# Editing a minibinder against RNA polymerase subunit sigma

The starting design is a 67-residue, three-helix minibinder set against a mostly helical surface of its target, RNA polymerase subunit sigma.

Target: MSDLSDEALMERVQKGETHLLELLIKRYEKPLFAYAFRVVQQRNAAEDAFQETFLRVFRKRDSYKVGALFRPWLYTICLNTCRDALRARSRRPEAELEKAALFVADAQPGPETLSSQTMLAERIRTAIERLPDKQREVFLLSYYQQLQYPEISEILEIPVGTVKSRMFHASRFLAEQLKDYRES

Starting binder: MLKNFKTKREREEYEYLQDVEEIAKEYTDDPEEIEYLLLIQLYLLLVREGNIPSKQAAINFIEAYFQ

Predicted structure:
């Protein structure tokens, strides 16, 4: 059971062995939660998006095409779940309050968080958050999830050439955001 | 050139950097810009994995490409 591919597990889930979905949940709980958190930028929303993603996988299990790659299909569902959550949040003031609270909460770091390594990690996180939305979508899937460009093209429903141009411009943007670090 | 990798993660990170280089070559002919983009991306990968070099070691690594 634990040696089966994601695709083999998903085929058996389709055939009624729905308890095998727990194996896919365990395989993806860390990387998928990390992705959801980077997209929605709130822990509770990321937990909800992770859980809703696998509920949608179960509900949509018959639409999974046997032989297709599971991982791009999973991240497509997760992204759509995150987008739904973000749309619901933008209709409520708490989205703006959450951003403000996040910035304020990190304003007074302790001695270990004042190290040059901690300040640089925070600067990198901020630079990634400042990416234009379309560039950040591609960058998160490539940089953090190590998805290949054709897979990202499928997830985002954009041409591979667009994936490539967005990655280049994201890379250039991040290099500009961090160039002062070279000089210091 | 094929390198020896200890983990799947190291291989994926190397392939990520190769993809960034190939794309940069499509958009610029400036070898210094290509090298700078790669250095920043390598630095991002190092920090992401918690294997943060000292500030001076990171600066020296980046500066070696621009000497």
């Amino acid at each position: 059971m634990s040696d089966l591919s994601d695709e083999a597990l998903m085929e058996r889930v389709q055939k009624g062995e729905t308890h095998l979905l727990e194996l896919l949940i365990k395989r993806y709980e860390k990387p998928l939660f990390a992705y959801a958190f980077r997209v929605v930028q709130q822990r509770n929303a990321a937990e909800d998006a992770f859980q809703e993603t696998f509920l949608r996988v179960f509900r949509k299990r018959d639409s999974y095409k046997v032989g297709a790659l599971f991982r791009p299909w999973l991240y497509t569902i997760c992204l759509n779940t995150c987008r739904d959550a973000l749309r619901a949040r933008s209709r409520r003031p708490e989205a703006e309050l959450e951003k403000a609270a996040l910035f304020v909460a990190d304003a007074q770091p302790g001695p270990e968080t004042l190290s040059s390594q901690t300040m640089l990690a925070e600067r990198i996180r901020t630079a990634i958050e400042r990416l234009p939305d379309k560039q950040r979508e591609v960058f998160l899937l490539s940089y953090y999830q190590q998805l290949q460009y054709p897979e990202i093209s499928e997830i985002l429903e954009i041409p591979v050439g667009t994936v490539k141009s967005r990655m280049f411009h994201a890379s250039r943007f991040l290099a500009e955001q961090l160039k002062d670090y070279r000089e210091s | 050139m094929l390198k020896n990798f200890k983990t799947k993660r190291e291989r994926e990170e190397y392939e990520y950097l190769q993809d960034v280089e190939e794309i940069a070559k499509e958009y610029t002919d400036d070898p210094e810009e290509i090298e700078y983009l790669l250095l920043i991306q390598l630095y991002l990968l190092l920090v992401r994995e918690g294997n943060i070099p000292s500030k001076q070691a990171a600066i020296n690594f980046i500066e070696a490409y621009f000497q």

Binder helix 1 lies along target Y143, Y149 and F168. Helix 2 runs from a salt bridge with target R172 to a hydrophobic patch around target I124, and helix 3 touches target Y181. All structures and binding outcomes here are computed by a model, not measured.

## Q41->L and K55->E

What happens with Q41->L and K55->E in the binder?

The modelled interaction gets much weaker. Q41 starts out hydrogen-bonded to target S171, with K55 against target Y181. The variant cannot be placed reliably, so neither edit can be singled out.

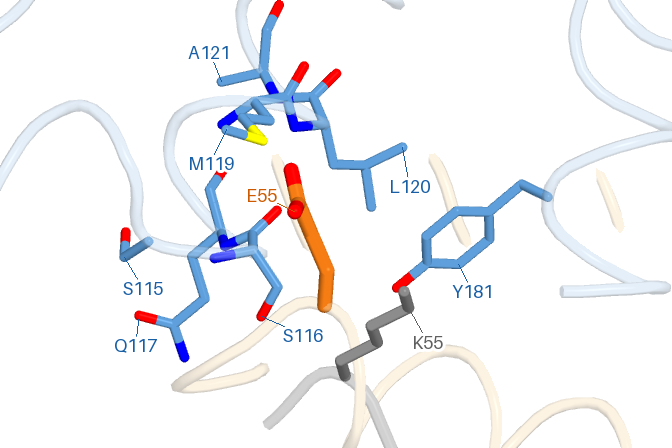
K55->E overlaid on the earlier pose near target Q117, L120 and Y181, with the old side chain gray, the new one orange and target residues blue. Each close-up shows one of several predicted models, with close polar atoms joined by dashes; the text goes by what most predictions agree on, which may be fewer bonds.

## P53->A and S54->T

Do the loop edits P53->A and S54->T matter?

They are predicted to improve binding, and the variant becomes the baseline. Neither position holds a steady target contact before or after, and nearby I52 leaves target Q117. The contacts do not explain the gain.

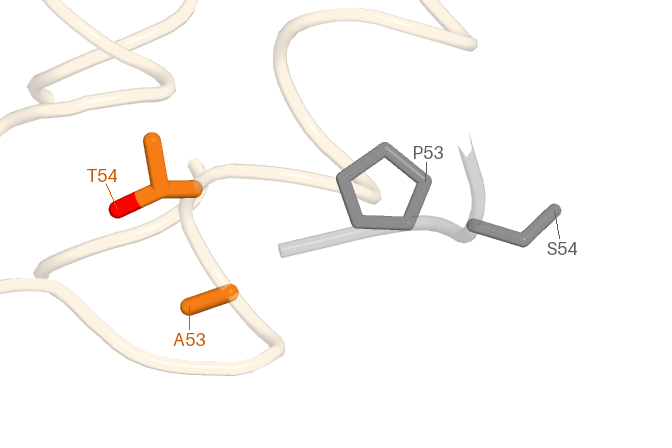
P53->A and S54->T, with the old binder overlaid on the new pose.

## L44->Y and V47->I

How does helix 2 take L44->Y and V47->I?

The result is a large predicted loss. Baseline L44 nestles among target I124, Y143 and L178, while V47 meets target L120 and I124. No dependable pose emerges for the variant, perhaps because the larger side chains overfill this patch.

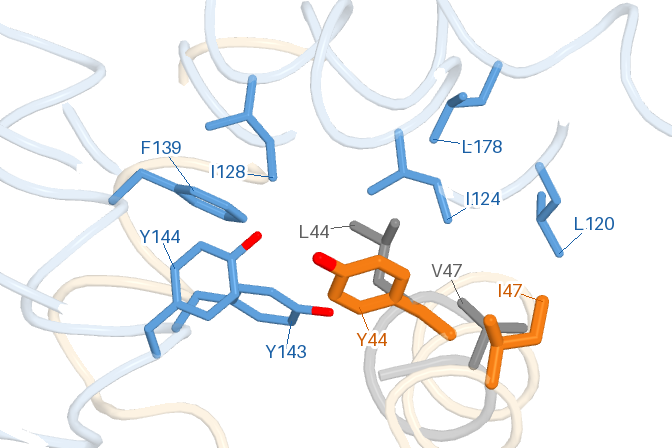
L44->Y and V47->I overlaid on the earlier pose, near target L120, I124 and Y143.

## E12->L and Y43->F

What follows from E12->L with Y43->F?

The pair is predicted to be harmful. L12 keeps contact with target Q146 but cannot form the glutamate's salt bridge to target R71. Without its hydroxyl, ring 43 stays on target L120 and trades target Y181 for I124. Either change could be responsible.

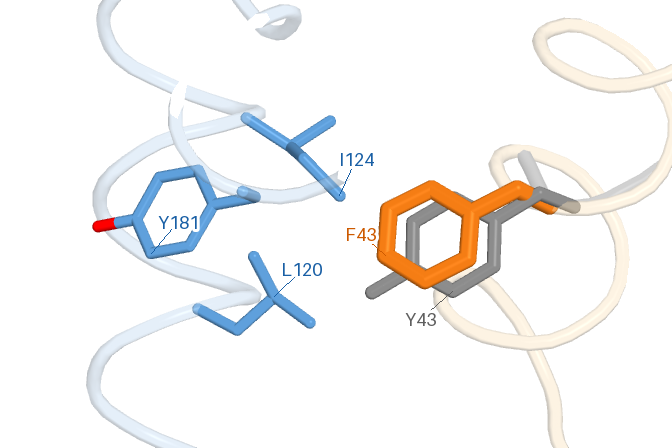
Y43->F beside target L120, I124 and Y181.

## L2->E, Y43->L and N51->L

How do L2->E, Y43->L and N51->L fare?

This variant is more likely to bind, by the model, and all three edits carry forward. Positions 2 and 51 have no steady target contact. L43 gives up the tyrosine's contacts with target L120 and Y181, which binder A58 now reaches. The smaller side chain may let helix 3 settle closer.

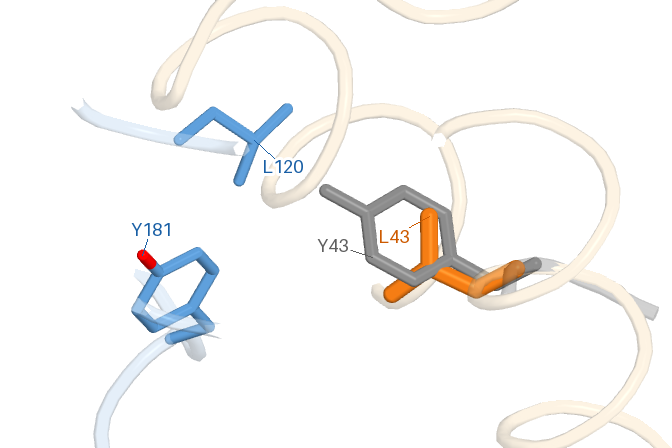
Y43->L beside target L120 and Y181.

## L45->G, A58->L and E63->A

What about L45->G, A58->L and E63->A?

They are predicted to impair binding severely, leaving the pose uncertain. Glycine removes the side chain resting on target Y143 and may loosen helix 2. Leucine may crowd the spot where A58 meets target L120 and Y181. E63 has no lasting target contact to lose.

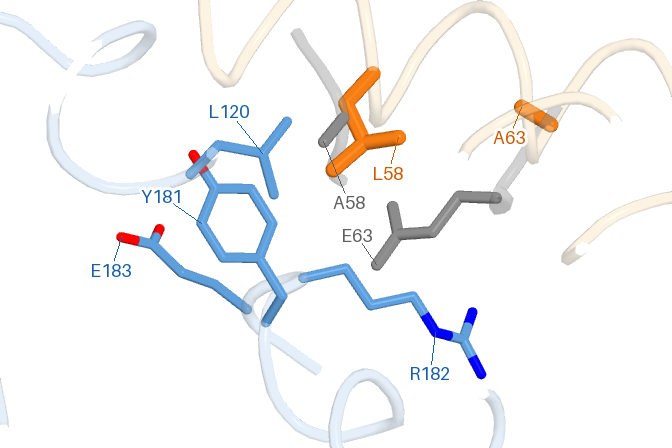
A58->L and E63->A with target L120, Y181 and R182.

## E21->Y, L42->I and I52->P

Where do E21->Y, L42->I and I52->P lead?

The modelled interaction gets stronger, giving a new baseline. None of the new residues steadily touches the target, and of the old ones only I52 grazes target L120. The effect may be indirect: binder Y36 and K55 gain hydrogen bonds to the target backbone at A175 and R182, respectively.

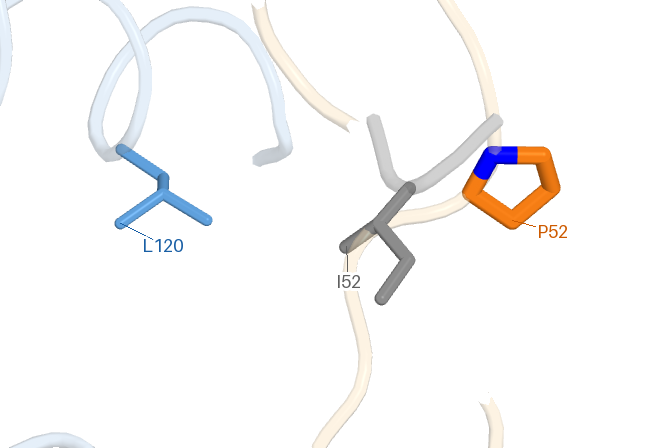
I52->P near target L120.

## D19->Y and K55->S

What do D19->Y and K55->S do?

Binding becomes far less likely, by the model. Position 19 stays on target Y149, but S55 replaces the lysine's contacts at target R182 and S184 with a backbone hydrogen bond to target Y181. Binder Y16 also leaves target S142 and Y143, suggesting that helix 1 shifts.

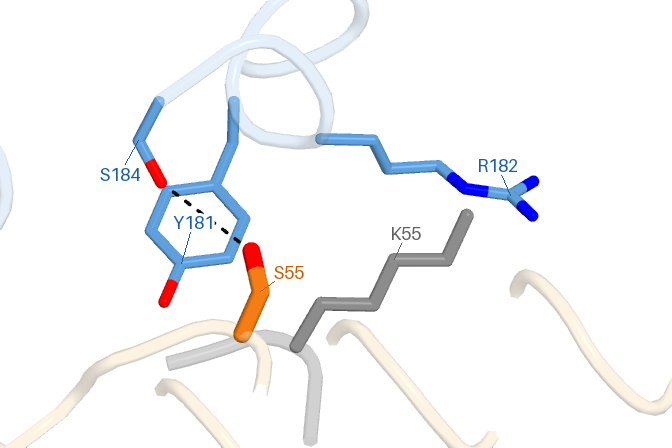
K55->S with target Y181, R182 and S184.

## Y36->I, Q41->L and L44->F

How do Y36->I, Q41->L and L44->F affect the design?

They bring a steep predicted loss and no trustworthy pose. In the baseline, Y36 hydrogen-bonds to the backbone of target A175, Q41 skims target S171, and L44 fits against target I124, F139 and Y143. Lost polar groups or crowding by F44 could explain the result.

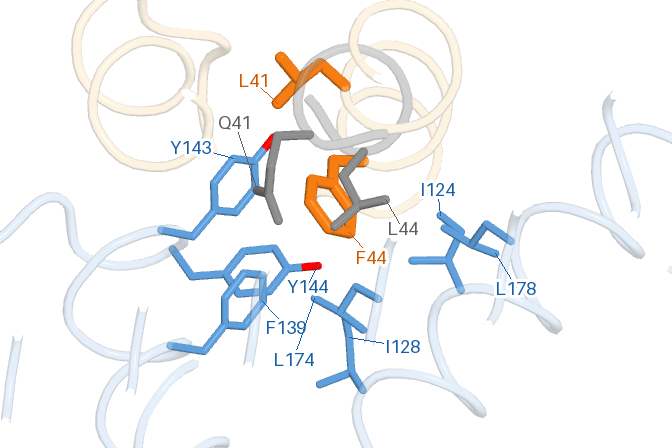
L44->F and Q41->L among target I124, F139, Y143 and L174.

## E12->L, A24->V and Y27->N

Does anything change with E12->L, A24->V and Y27->N in helix 1?

Predicted binding stays about level, and the baseline stands. L12 still meets target Q146, and V24, like alanine, only brushes target F168. N27 keeps target F168 but loses target S165, so the ring seems dispensable in this combination.

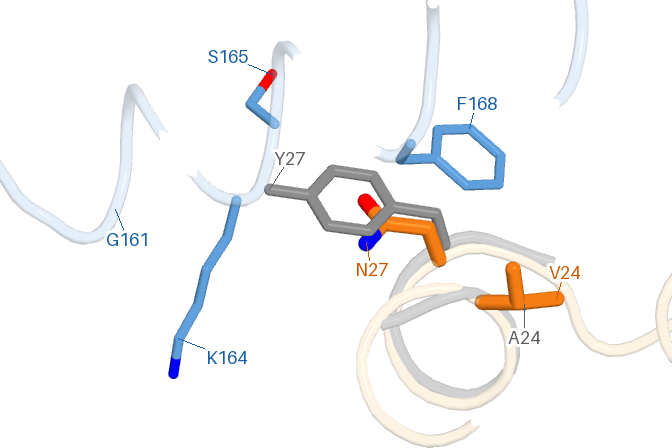
Y27->N and A24->V near target K164, S165 and F168.

## L39->Y and I62->Y

What comes of adding tyrosines through L39->Y and I62->Y?

The edits are predicted to be harmless but are not kept. Neither original residue steadily contacts the target. Y39 merely grazes target Y181 and Y62 adds no lasting contact, consistent with both lying outside the main interface.

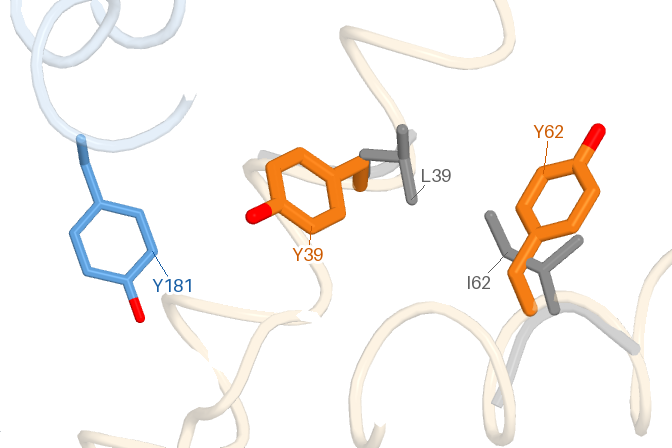
L39->Y and I62->Y with target Y181.

## Y27->N, Q41->M and A53->F

How does a variant with Y27->N, Q41->M and A53->F compare?

Its modelled interaction is far weaker. N27 again loses target S165, while light contacts become firmer for M41, at target F139 and S171, and for F53, around target L120. However, binder Y16 loses target S142, Y143 and M167. The added bulk may displace helix 1.

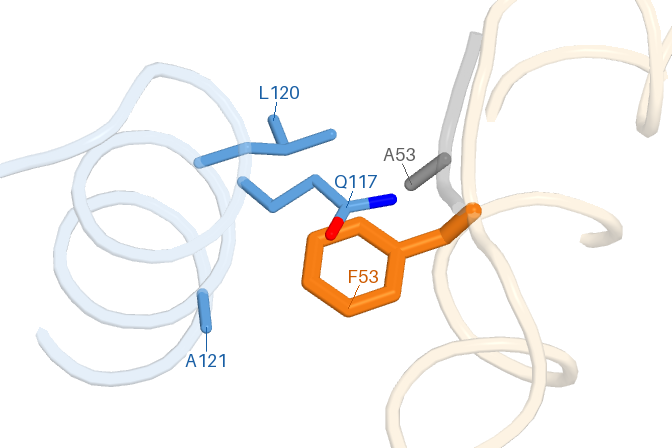
A53->F beside target Q117, L120 and A121.

## E12->S and E33->V

What if E12->S and E33->V remove two negative charges?

This is predicted to impair binding. The shorter S12 scarcely reaches target Q146, and V33 cannot replace the glutamate's salt bridge to target R172. Losing that charge pair is a plausible cause, though it is not tested alone.

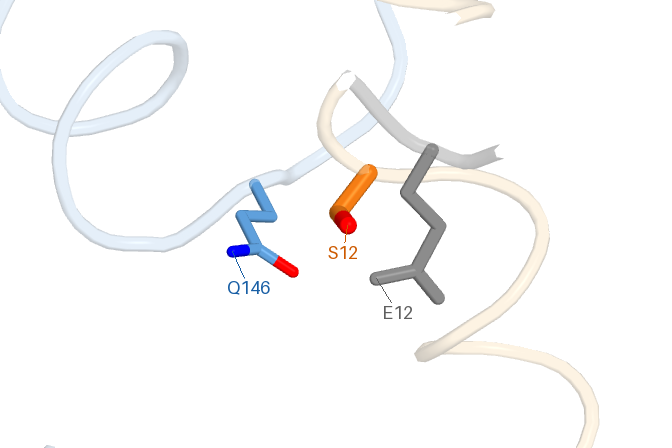
E12->S beside target Q146.

## D19->E, I23->V and Q41->N

Do D19->E, I23->V and Q41->N shift the prediction?

Modelled binding is essentially unchanged, so the baseline remains. E19 retains target Y149, and V23 retains target Y149, K164 and F168. N41 hydrogen-bonds to target S171, which baseline Q41 only brushes. Similar chemistry appears to do similar work.

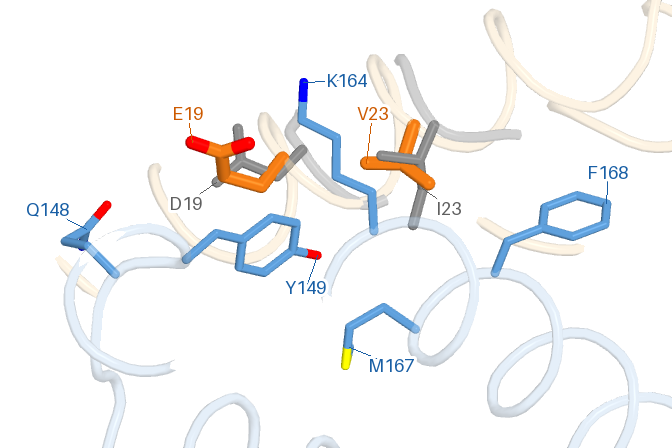
I23->V and D19->E with target Y149, K164 and F168.

## A24->S, R48->K and A53->P

What is the effect of A24->S, R48->K and A53->P?

There is no clear predicted gain or loss, and none carries forward. S24 still skims target F168, and P53 sits more firmly on target Q117 and L120. K48 loses the arginine's hydrogen bond to the target Y143 backbone but still lies along target Y143 and Y144, so a long, positive side chain may suffice.

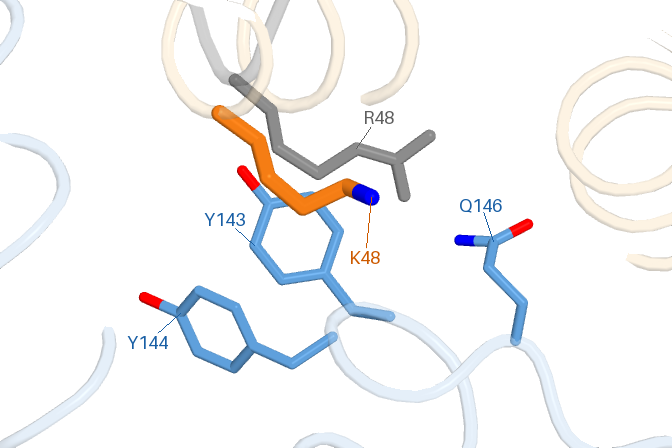
R48->K beside target Y143, Y144 and Q146.

## E12->D, V47->I and K55->Q

How do E12->D, V47->I and K55->Q turn out?

The variant is less likely to bind, by the model. D12 and I47 keep their predecessors' target partners, whereas Q55 leaves target R182 and S184 for target Q117. That points toward position 55, without isolating it.

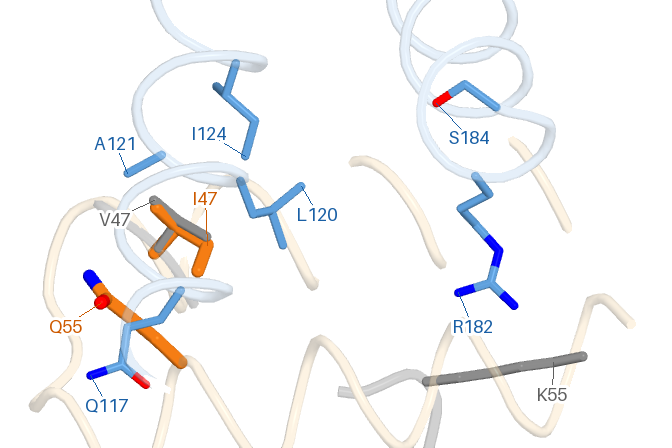
V47->I and K55->Q with target Q117, I124, R182 and S184.

## V20->T, I23->M and E33->S

What results from V20->T, I23->M and E33->S?

Together they give a predicted loss. T20 exchanges several light contacts for packing against target F168. M23 keeps that ring but trades target Y149 and K164 for S165. The salt bridge to target R172 disappears with S33, and binder Y16 leaves target S142 and Y143. Both the lost charge and the rearranged packing may contribute.

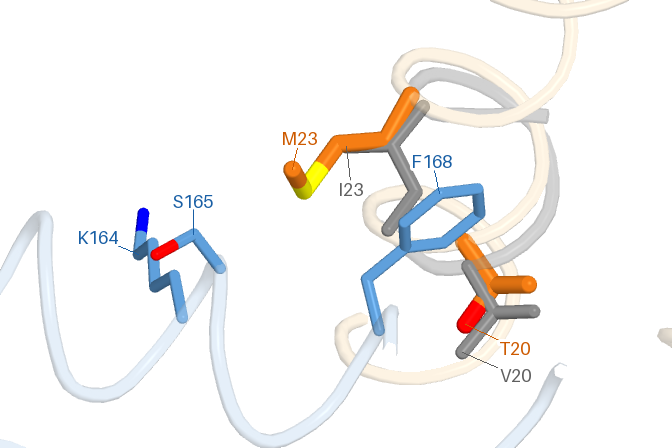
I23->M and V20->T near target K164, S165 and F168, with the old binder overlaid on the new pose.

## The resulting design and what the target wants

The best design carries L2->E, E21->Y, L42->I, Y43->L, N51->L, I52->P, P53->A and S54->T. It has a confidently modelled interface and is predicted to be far more likely to bind than the start.

Final binder: MEKNFKTKREREEYEYLQDVYEIAKEYTDDPEEIEYLLLIQILLLLVREGLPATKQAAINFIEAYFQ

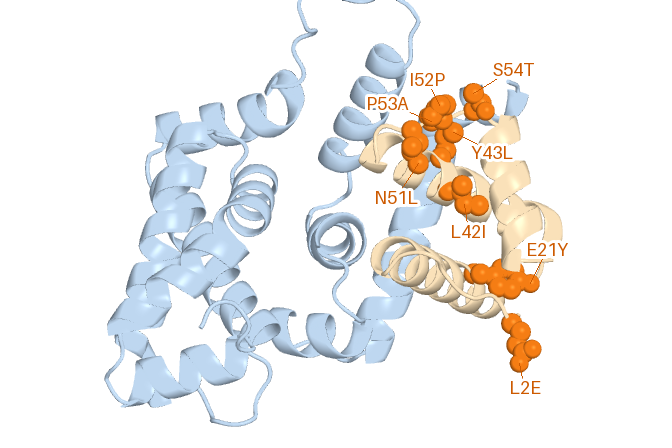
The final complex, with the target pale blue, the binder pale orange and side chains that differ from the start as orange spheres.

The predictions favor keeping the main contacts and adjusting their surroundings, since none of the retained edits ends in a firm target contact. On binder helix 1, that means aromatic Y16 against target Y143 and M167, and a branched hydrophobic residue at 23 against target Y149 and F168. On helix 2, aliphatic L37, I40, L44, L45 and V47 cover the target's hydrophobic surface, Y36 bonds to its backbone, and arginine or lysine at 48 lies along target Y143 and Y144.

The model also appears to prefer an acidic binder residue at 33 facing target R172, a polar amide at 41, lysine at 55 and a small residue at 58. It disfavors variants with an aromatic ring at 44, leucine or methionine at 41, or glycine at 45, and those that pull Y16 off its patch. Because every variant combines edits, these preferences for single positions remain inferences.